# A Nanobody Against a Winged Helix-Turn-Helix Protein

The starting design is a 113-residue nanobody whose three binding loops rest on the helices and N-terminal loop of its target, a winged helix-turn-helix domain-containing protein from the TACK group of archaea. Every structure and binding effect here is computed rather than measured, and may be mistaken.

Target, possibly a single domain: MPRFPSWYIIYQILKGENRVMTEQEIYEKARAIDPMISISDVEKALMKLELNGKIRVYEGSKKGILNVELAEGTSFLTPDEE

Starting binder: EVQLVESGGGVVQPGGSLRLSCVASRITSRLKIVAWYRQTPGNQRDWLATIFLDGAARYADSVKGRFTVSRDNAKNTVYLQMNSLRPEDTALYYCRDLLRGYWGQGTLVTVSS

Co-folded model of the target and the binder:
Amino acid sequence: MPRFPSWYIIYQILKGENRVMTEQEIYEKARAIDPMISISDVEKALMKLELNGKIRVYEGSKKGILNVELAEGTSFLTPDEE
Amino acid sequence: EVQLVESGGGVVQPGGSLRLSCVASRITSRLKIVAWYRQTPGNQRDWLATIFLDGAARYADSVKGRFTVSRDNAKNTVYLQMNSLRPEDTALYYCRDLLRGYWGQGTLVTVSS
């Protein structure tokens, strides 16, 4: 049975919510879509999405809590995906 | 508060087809990531299919090849096309927006001679 990768599911969540989300909020919504997703899967997916310029990840006012948002407000038309 | 509304249920003979619809009760409430479930008396709700924002879909093995989920974003509607229906498909069918957690009230599908 084909499964969607965790990064795809998480990207769909971020596009659907279109707001700043915490790592924990993303994890909770991801589990609602695929109960097999772990927090480690989320962290790896966020790293992949950030490295590909799809999102921004930063630590907010709560220590140790990552904030995530789409990078669409920063338009990067890079050819490195070739 | 947003509610989802399922419609299109009814009585059909084995081998028949039905198309269910899922809409939001408020026009300003855009459907996001939507899943279909069904429930028979005394049992938990079973997941059937999920459709993502871009129209990509996943299906449970029990319905793969017979059911198709689709969306029409202009109408803010998600559909479940059910073909080759069997008596074991008799259930109350629900849609759920997985980002919001909302459920619909359900629409009854009965497959019998």
């Amino acid at each position: 049975m084909p499964r969607f990768p965790s990064w795809y599911i998480i990207y769909q969540i971020l596009k659907g919510e279109n707001r700043v989300m915490t790592e924990q909020e993303i994890y909770e919504k991801a589990r609602a879509i695929d109960p097999m997703i772990s927090i480690s899967d989320v962290e790896k997916a966020l790293m992949k999405l950030e490295l590909n310029g799809k999102i921004r990840v930063y630590e907010g006012s709560k220590k140790g809590i990552l904030n995530v948002e789409l990078a669409e407000g920063t338009s990067f038309l890079t050819p490195d995906e070739e | 508060e947003v509610q989802l509304v399922e419609s299109g249920g009814g009585v059909v003979q084995p081998g028949g087809s039905l198309r269910l619809s899922c809409v939001a009760s408020r026009i300003t409430s855009r459907l996001k990531i939507v899943a279909w479930y069904r429930q028979t008396p005394g049992n938990q709700r079973d997941w059937l299919a999920t459709i993502f924002l871009d129209g990509a879909a996943r299906y449970a093995d029990s319905v793969k090849g017979r059911f198709t989920v689709s969306r029409d974003n202009a109408k803010n509607t998600v559909y479940l096309q059910m073909n080759s229906l069997r008596p074991e498909d008799t259930a109350l069918y629900y849609c759920r927006d997985l980002l919001r957690g909302y459920w619909g009230q359900g629409t009854l599908v009965t497959v019998s001679s």

Numbering runs sequentially along each chain, without an antibody scheme. In CDR1, binder Lys32 meets target Gly16. In CDR2, binder Phe52 lies against a largely nonpolar patch, while Leu53 reaches target Gln12. In CDR3, binder Leu99 rests on target Ile13, and binder Arg100 pairs with target Glu17. Each mutant is compared with the reference, the best design so far.

## The CDR2 and CDR3 contacts

Binder Asp54 hydrogen-bonds to target Tyr8, Arg58 rests on target Phe4, and Arg100 forms a salt bridge with target Glu17. Is changing aspartate 54 to isoleucine, arginine 58 to tyrosine and arginine 100 to lysine an upgrade? No, it is a large predicted downgrade, with no reliable pose. Isoleucine cannot make the side-chain hydrogen bond, which may contribute.

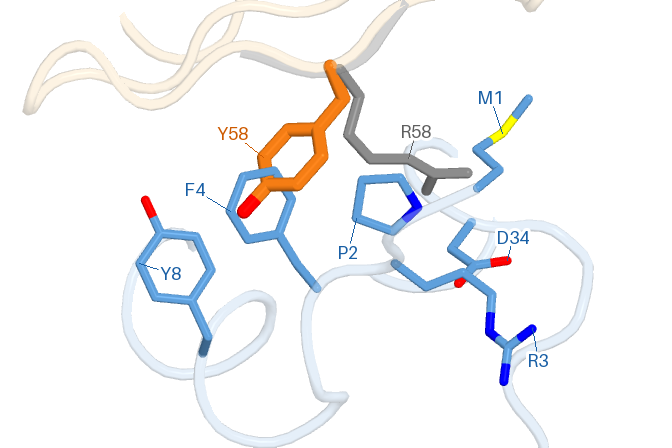
Arginine 58 to tyrosine is overlaid on the reference pose, old side chain gray and new orange, with target residues including Pro2 and Phe4 in blue. Here and below, any dashes link polar atoms that lie close in one sampled model; the text goes by what most predictions agree on, which may be fewer bonds.

Binder Leu99 touches target Ile13, Gly16, Glu17 and Lys29, beside Arg100's salt bridge. With leucine 99 to glutamate and arginine 100 to lysine, is binding better, worse or the same? Far worse, by prediction, and the placement is uncertain. A negative charge near target Ile13 and Glu17 plausibly suits neither.

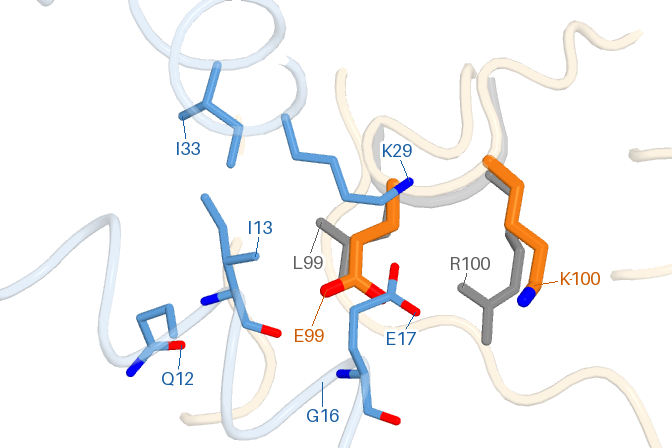
Leucine 99 to glutamate and arginine 100 to lysine are overlaid near target Ile13 and Glu17.

Binder Phe52 contacts target Phe4, Tyr8, Ile9, Gln12 and Ile33, the last also touched by binder Leu98. True or false: phenylalanine 52 to tryptophan with leucine 98 to asparagine strengthens binding? False; modelled binding gets much weaker. The binder sits differently, with Trp52 on the target's Arg56, Tyr58 and Phe76, while binder Asn98 lacks a steady partner. The larger ring may fit the original patch poorly.

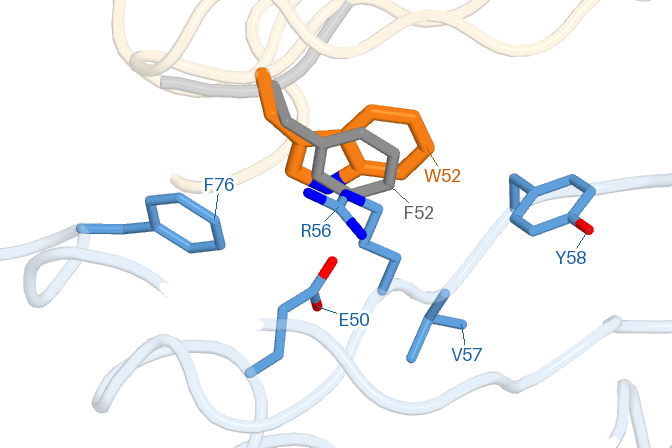
Phenylalanine 52 to tryptophan appears in the mutant's pose, by target Arg56, Tyr58 and Phe76.

Binder Phe52 and Arg58 both lean on target Phe4, which binder Ala57 only grazes. Do phenylalanine 52 to aspartate, alanine 57 to lysine and arginine 58 to threonine make a stronger binder? No, the prediction is a much weaker one, without a dependable pose. Burying aspartate against nonpolar side chains is probably costly.

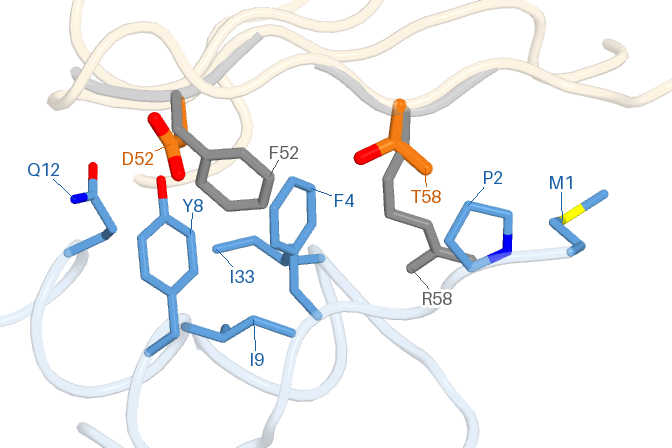
Phenylalanine 52 to aspartate and arginine 58 to threonine are overlaid near target Phe4, Tyr8 and Ile9.

Consider binder Arg58 on target Phe4, and binder Leu99 spanning target Ile13 to Lys29. True or false: arginine 58 to methionine with leucine 99 to isoleucine would cost some binding? True, much predicted binding is lost. Met58 adds target Ile33, but Ile99 stops packing against target Gly16 and Lys29, and binder Leu53 against target Gln12. These modest changes do not fully explain so large a loss.

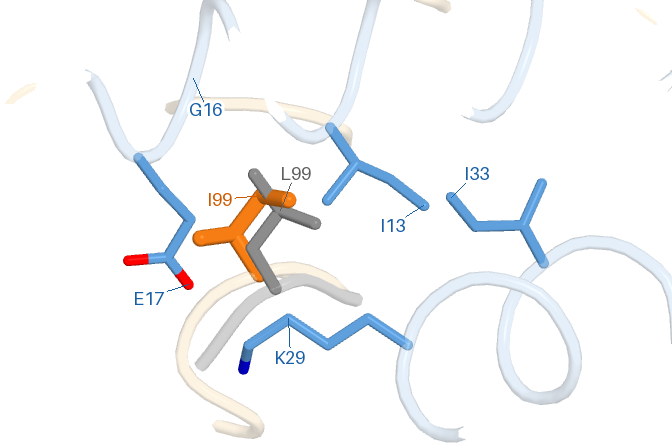
Leucine 99 to isoleucine is shown with target Ile13, Gly16, Glu17 and Lys29.

Binder Arg58, Leu98 and Leu99 cover target Phe4, Ile33 and Ile13, respectively. Is changing arginine 58 to isoleucine, leucine 98 to methionine and leucine 99 to lysine an upgrade? No, it is a steep computed downgrade, and no convincing pose emerges. Lysine could in principle pair with target Glu17, but position 99 may need nonpolar packing more.

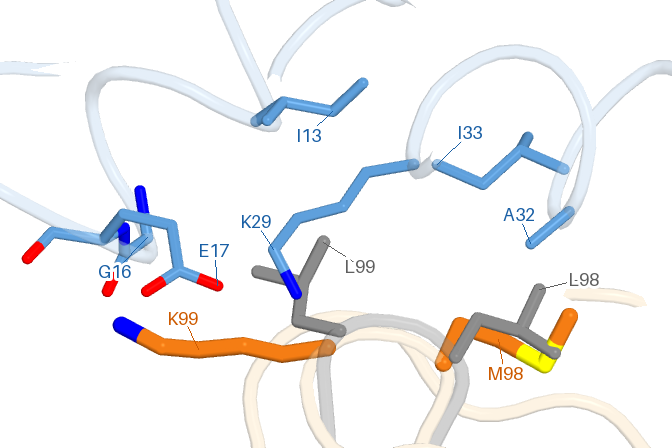
Leucine 99 to lysine and leucine 98 to methionine are overlaid near target Ile13, Glu17 and Ile33.

## Around target Gln12 and Gly16

Next to Phe52 on the nonpolar patch, binder Leu53 touches target Lys15 and makes a backbone hydrogen bond to target Gln12. Do phenylalanine 52 to leucine and leucine 53 to proline leave binding better, worse or the same? Much worse in the prediction, with the pose unresolved. Proline lacks an amide hydrogen and restricts the backbone, so it may disrupt that bond.

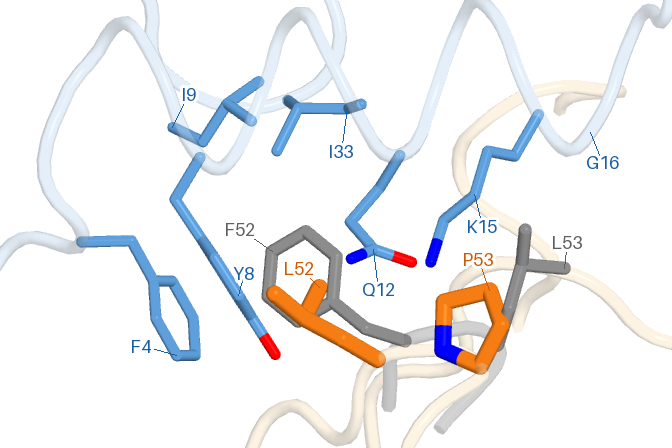
Phenylalanine 52 to leucine and leucine 53 to proline are shown with target Tyr8, Gln12 and Lys15.

Binder Lys32 bonds to the backbone of target Gly16, and Asp54 to target Tyr8; binder Ile33 touches target Gln12, Ile13 and Ile33. True or false: lysine 32 to arginine, isoleucine 33 to asparagine and aspartate 54 to histidine strengthen binding? False; predicted binding falls sharply, leaving no trustworthy pose. Lost nonpolar packing or a lost hydrogen bond could be responsible.

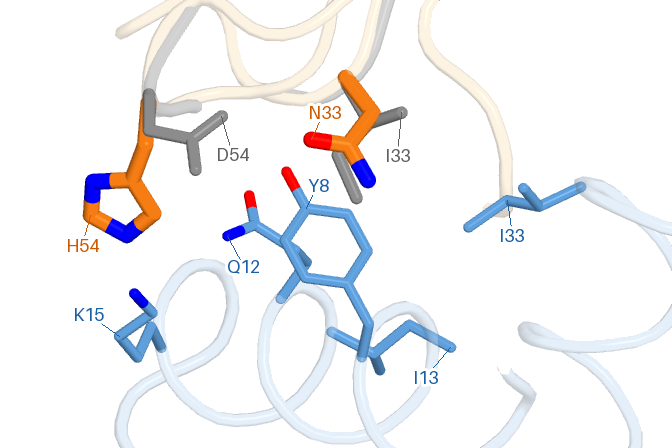
Isoleucine 33 to asparagine and aspartate 54 to histidine are overlaid near target Tyr8, Gln12 and Ile13.

Take binder Lys32 at target Gly16, Phe52 on the nonpolar patch, and Leu99 against target Ile13. Do lysine 32 to asparagine, phenylalanine 52 to leucine and leucine 99 to valine make a stronger binder? Yes, it is predicted to be stronger, and this mutant becomes the reference.

Asn32 hydrogen-bonds to target Glu17, Leu52 keeps target Phe4, Tyr8 and Gln12, and Val99 retains the backbone bond to target Lys29. The binder's unedited Asp54 gains hydrogen bonds to target Gln12, although binder Ile33 and Leu53 lose their packing there. Smaller side chains may let the loops settle differently, but no single edit can take the credit.

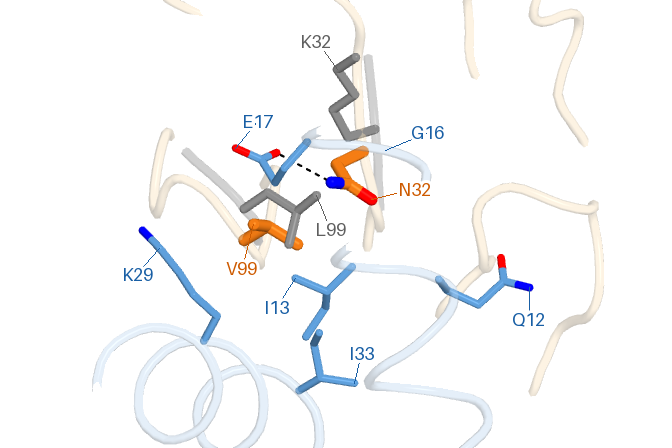
Leucine 99 to valine and lysine 32 to asparagine are shown with target Ile13, Gly16 and Glu17.

Binder Leu52 now touches target Phe4, Tyr8 and Gln12, with Leu53 against target Lys15. True or false: leucine 52 to isoleucine with leucine 53 to arginine would cost some binding? True, the computed loss is large and the placement unclear. Arginine may be repelled by target Lys15, and isoleucine's branch near the backbone may fit badly.

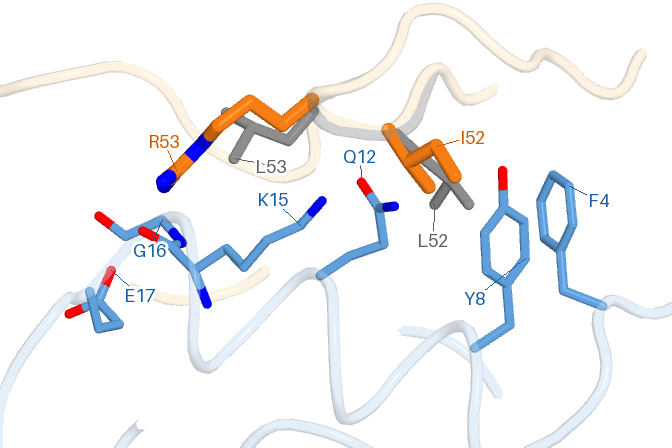
Leucine 53 to arginine and leucine 52 to isoleucine are overlaid near target Tyr8, Gln12 and Lys15.

## The target's N-terminal loop and neighboring helices

Binder Ala56 touches target Phe4 and Tyr8, while binder Arg58 touches target Pro2 and Phe4. Is alanine 56 to valine with arginine 58 to tyrosine an upgrade? Yes, a predicted upgrade, and both edits join the reference.

Val56 rests on target Phe4, and Tyr58 spreads across target Met1, Pro2 and Phe4. A ring plausibly suits this nonpolar stretch. The same tyrosine appears in the first mutant, so a losing combination need not condemn each of its edits.

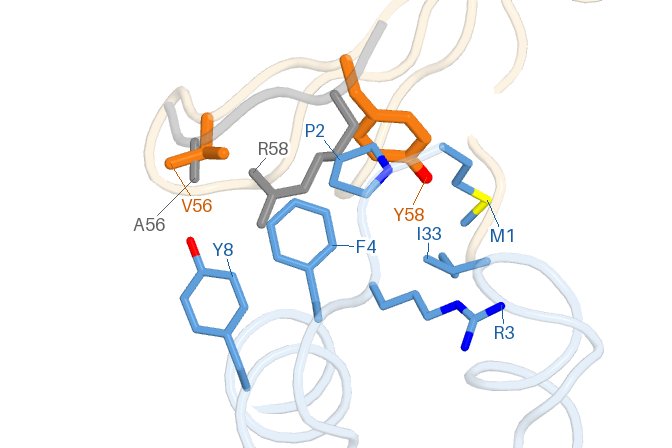
Arginine 58 to tyrosine and alanine 56 to valine are shown with target Met1, Pro2 and Phe4.

Binder Leu53 lies over target Lys15 and Gly16, and Leu98 against target Ile33. With leucine 53 to phenylalanine and leucine 98 to glycine, is binding better, worse or the same? About the same, as modelled, so the reference stands. Phe53 adds packing against target Gln12, while Gly98 only brushes target Ala32 and Ile33. A gain and a loss may cancel.

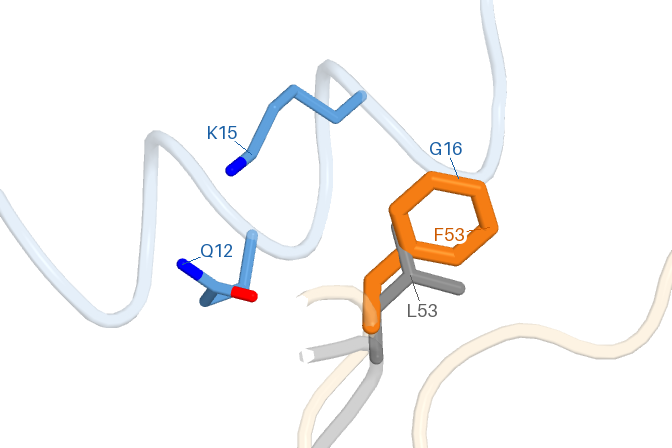
Leucine 53 to phenylalanine is shown with target Gln12, Lys15 and Gly16.

Binder Leu98 still meets target Ile33, and binder Val99 meets target Ile13, Glu17 and Lys29. True or false: leucine 98 to asparagine with valine 99 to leucine strengthens binding? False; expected binding is far weaker, with no settled pose. Since the starting design accommodates Leu99, the polar Asn98 is a suspect, though it is never tested alone.

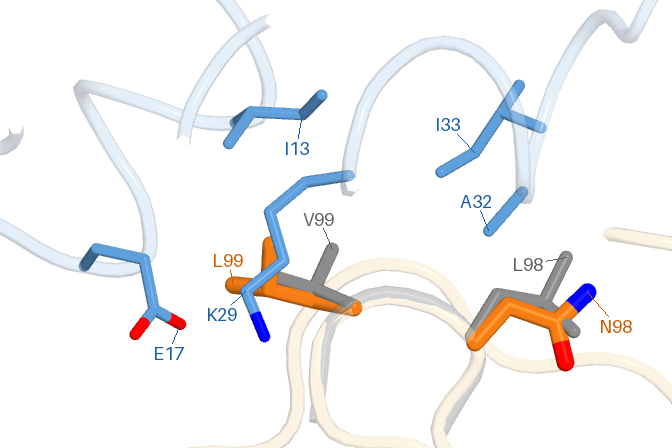
Valine 99 to leucine and leucine 98 to asparagine are overlaid near target Ile13, Lys29 and Ile33.

Binder Asp54 hydrogen-bonds to target Tyr8 and Gln12, and Val56 touches target Phe4. Do aspartate 54 to isoleucine and valine 56 to isoleucine make a stronger binder? No, it is predicted to be far weaker and cannot be placed reliably. Losing aspartate's side-chain hydrogen bonds is a likely contributor.

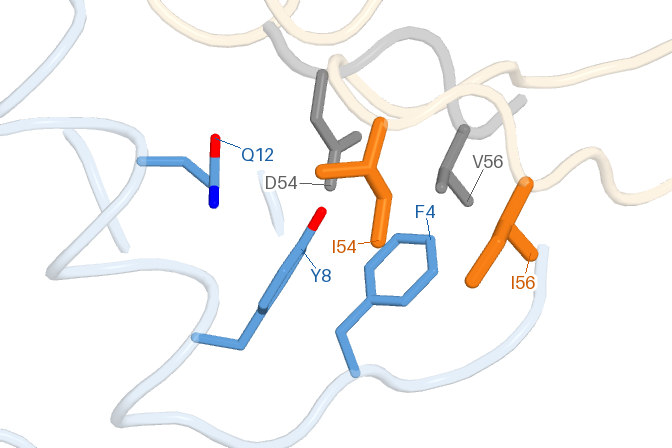
Aspartate 54 to isoleucine and valine 56 to isoleucine are shown with target Phe4, Tyr8 and Gln12.

Binder Val56 sits on target Phe4, and Val99 among target Ile13, Glu17 and Lys29. True or false: valine 56 to isoleucine with valine 99 to aspartate would cost some binding? True, computed binding drops steeply, and the pose is uncertain. Charge at 99 again accompanies a loss, although Ile56, shared with the previous mutant, may also hurt.

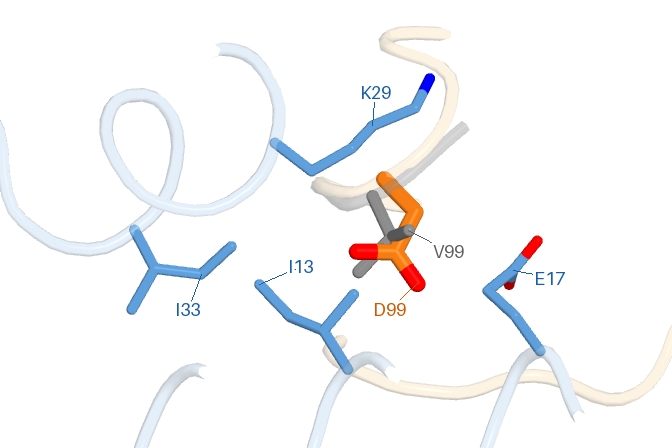
Valine 99 to aspartate is overlaid near target Ile13, Glu17 and Lys29.

## The helix end at target Lys15 to Glu17

Binder Leu53 covers target Lys15 and Gly16, while Arg100 keeps its salt bridge to target Glu17. Is leucine 53 to tyrosine with arginine 100 to asparagine an upgrade? Yes, a modelled upgrade, and both edits carry into the reference.

Tyr53 keeps the backbone bond to target Gln12 and adds packing against it, while Asn100 hydrogen-bonds to target Glu17. The salt bridge appears dispensable here. The ring may help, but Phe53 makes the same contacts in a mutant with no net gain, so the credit remains shared.

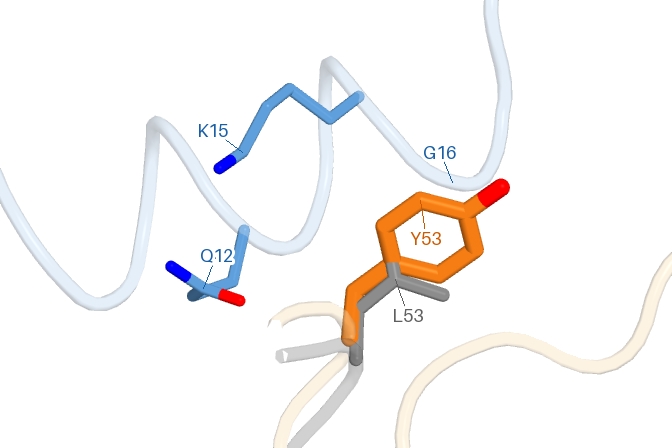
Leucine 53 to tyrosine is shown with target Gln12, Lys15 and Gly16.

Binder Asn32 bonds to target Glu17 and the backbone of target Ile13. Binder Leu52 fills the nonpolar patch, and Tyr53 covers target Gln12, Lys15 and Gly16. Do asparagine 32 to lysine, leucine 52 to tryptophan and tyrosine 53 to leucine leave binding better, worse or the same? Far worse, by prediction.

Lys32 gains a salt bridge to target Glu17 and Trp52 keeps leucine's partners, but the pose shifts. Leu53 misses target Lys15 and Gly16, and binder Asp54 loses its backbone bond to target Gln12. Tryptophan's bulk may displace the loop.

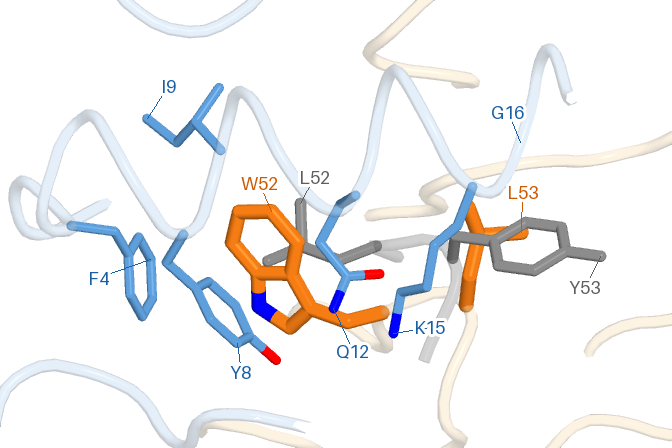
Leucine 52 to tryptophan and tyrosine 53 to leucine are shown with target Phe4, Tyr8, Gln12 and Lys15.

Binder Asn32 and Asn100 both hydrogen-bond to target Glu17. Do asparagine 32 to glutamine and asparagine 100 to isoleucine make a stronger binder? No, a much weaker one is predicted, with no clear pose. Isoleucine's side chain cannot donate a hydrogen bond, and glutamine may be too long to keep asparagine's geometry.

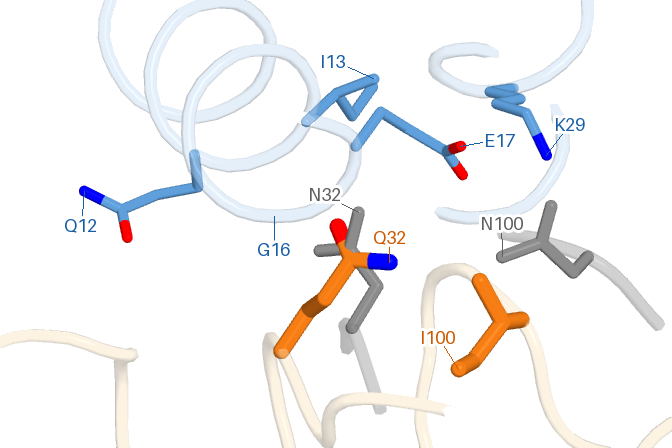
Asparagine 32 to glutamine and asparagine 100 to isoleucine are overlaid near target Ile13, Gly16 and Glu17.

## The whole interface

The best design overall carries Asn32, Leu52, Tyr53, Val56, Tyr58, Val99 and Asn100. Its predicted binding is far better than the starting design's, and its interface is modelled with confidence.

Final binder: EVQLVESGGGVVQPGGSLRLSCVASRITSRLNIVAWYRQTPGNQRDWLATILYDGVAYYADSVKGRFTVSRDNAKNTVYLQMNSLRPEDTALYYCRDLVNGYWGQGTLVTVSS

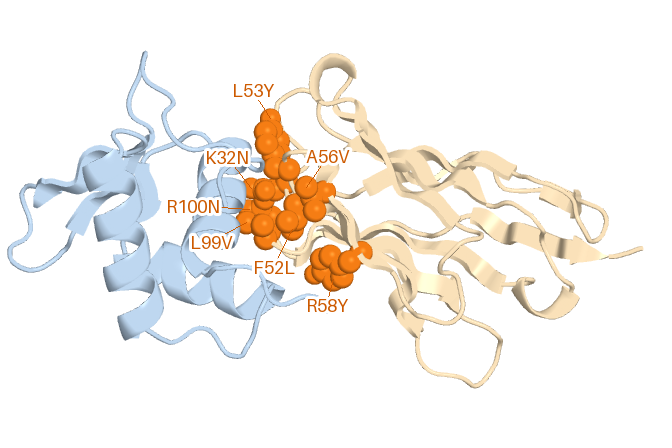
The final complex shows the target in pale blue and the binder in pale orange, with side chains that differ from the start as orange spheres.

What does this target want from a binder? The predictions favor moderately sized nonpolar side chains: Leu52 against target Phe4, Tyr8 and Ile9, Val99 against target Ile13, and binder Ile33 and Leu98 against target Ile33. They favor Val56 and an aromatic Tyr58 on the target's N-terminal loop, and Tyr53 over target Gln12, Lys15 and Gly16. Short polar side chains supply hydrogen bonds, from Asp54 to target Tyr8 and Gln12, and from Asn32 and Asn100 to target Glu17.

On the binder, the predictions disfavor charge at 99, tryptophan or aspartate at 52, proline or arginine at 53, isoleucine at 56, asparagine at 33 or 98, and replacing Asp54. Every mutant combines edits, so each of these preferences remains an inference.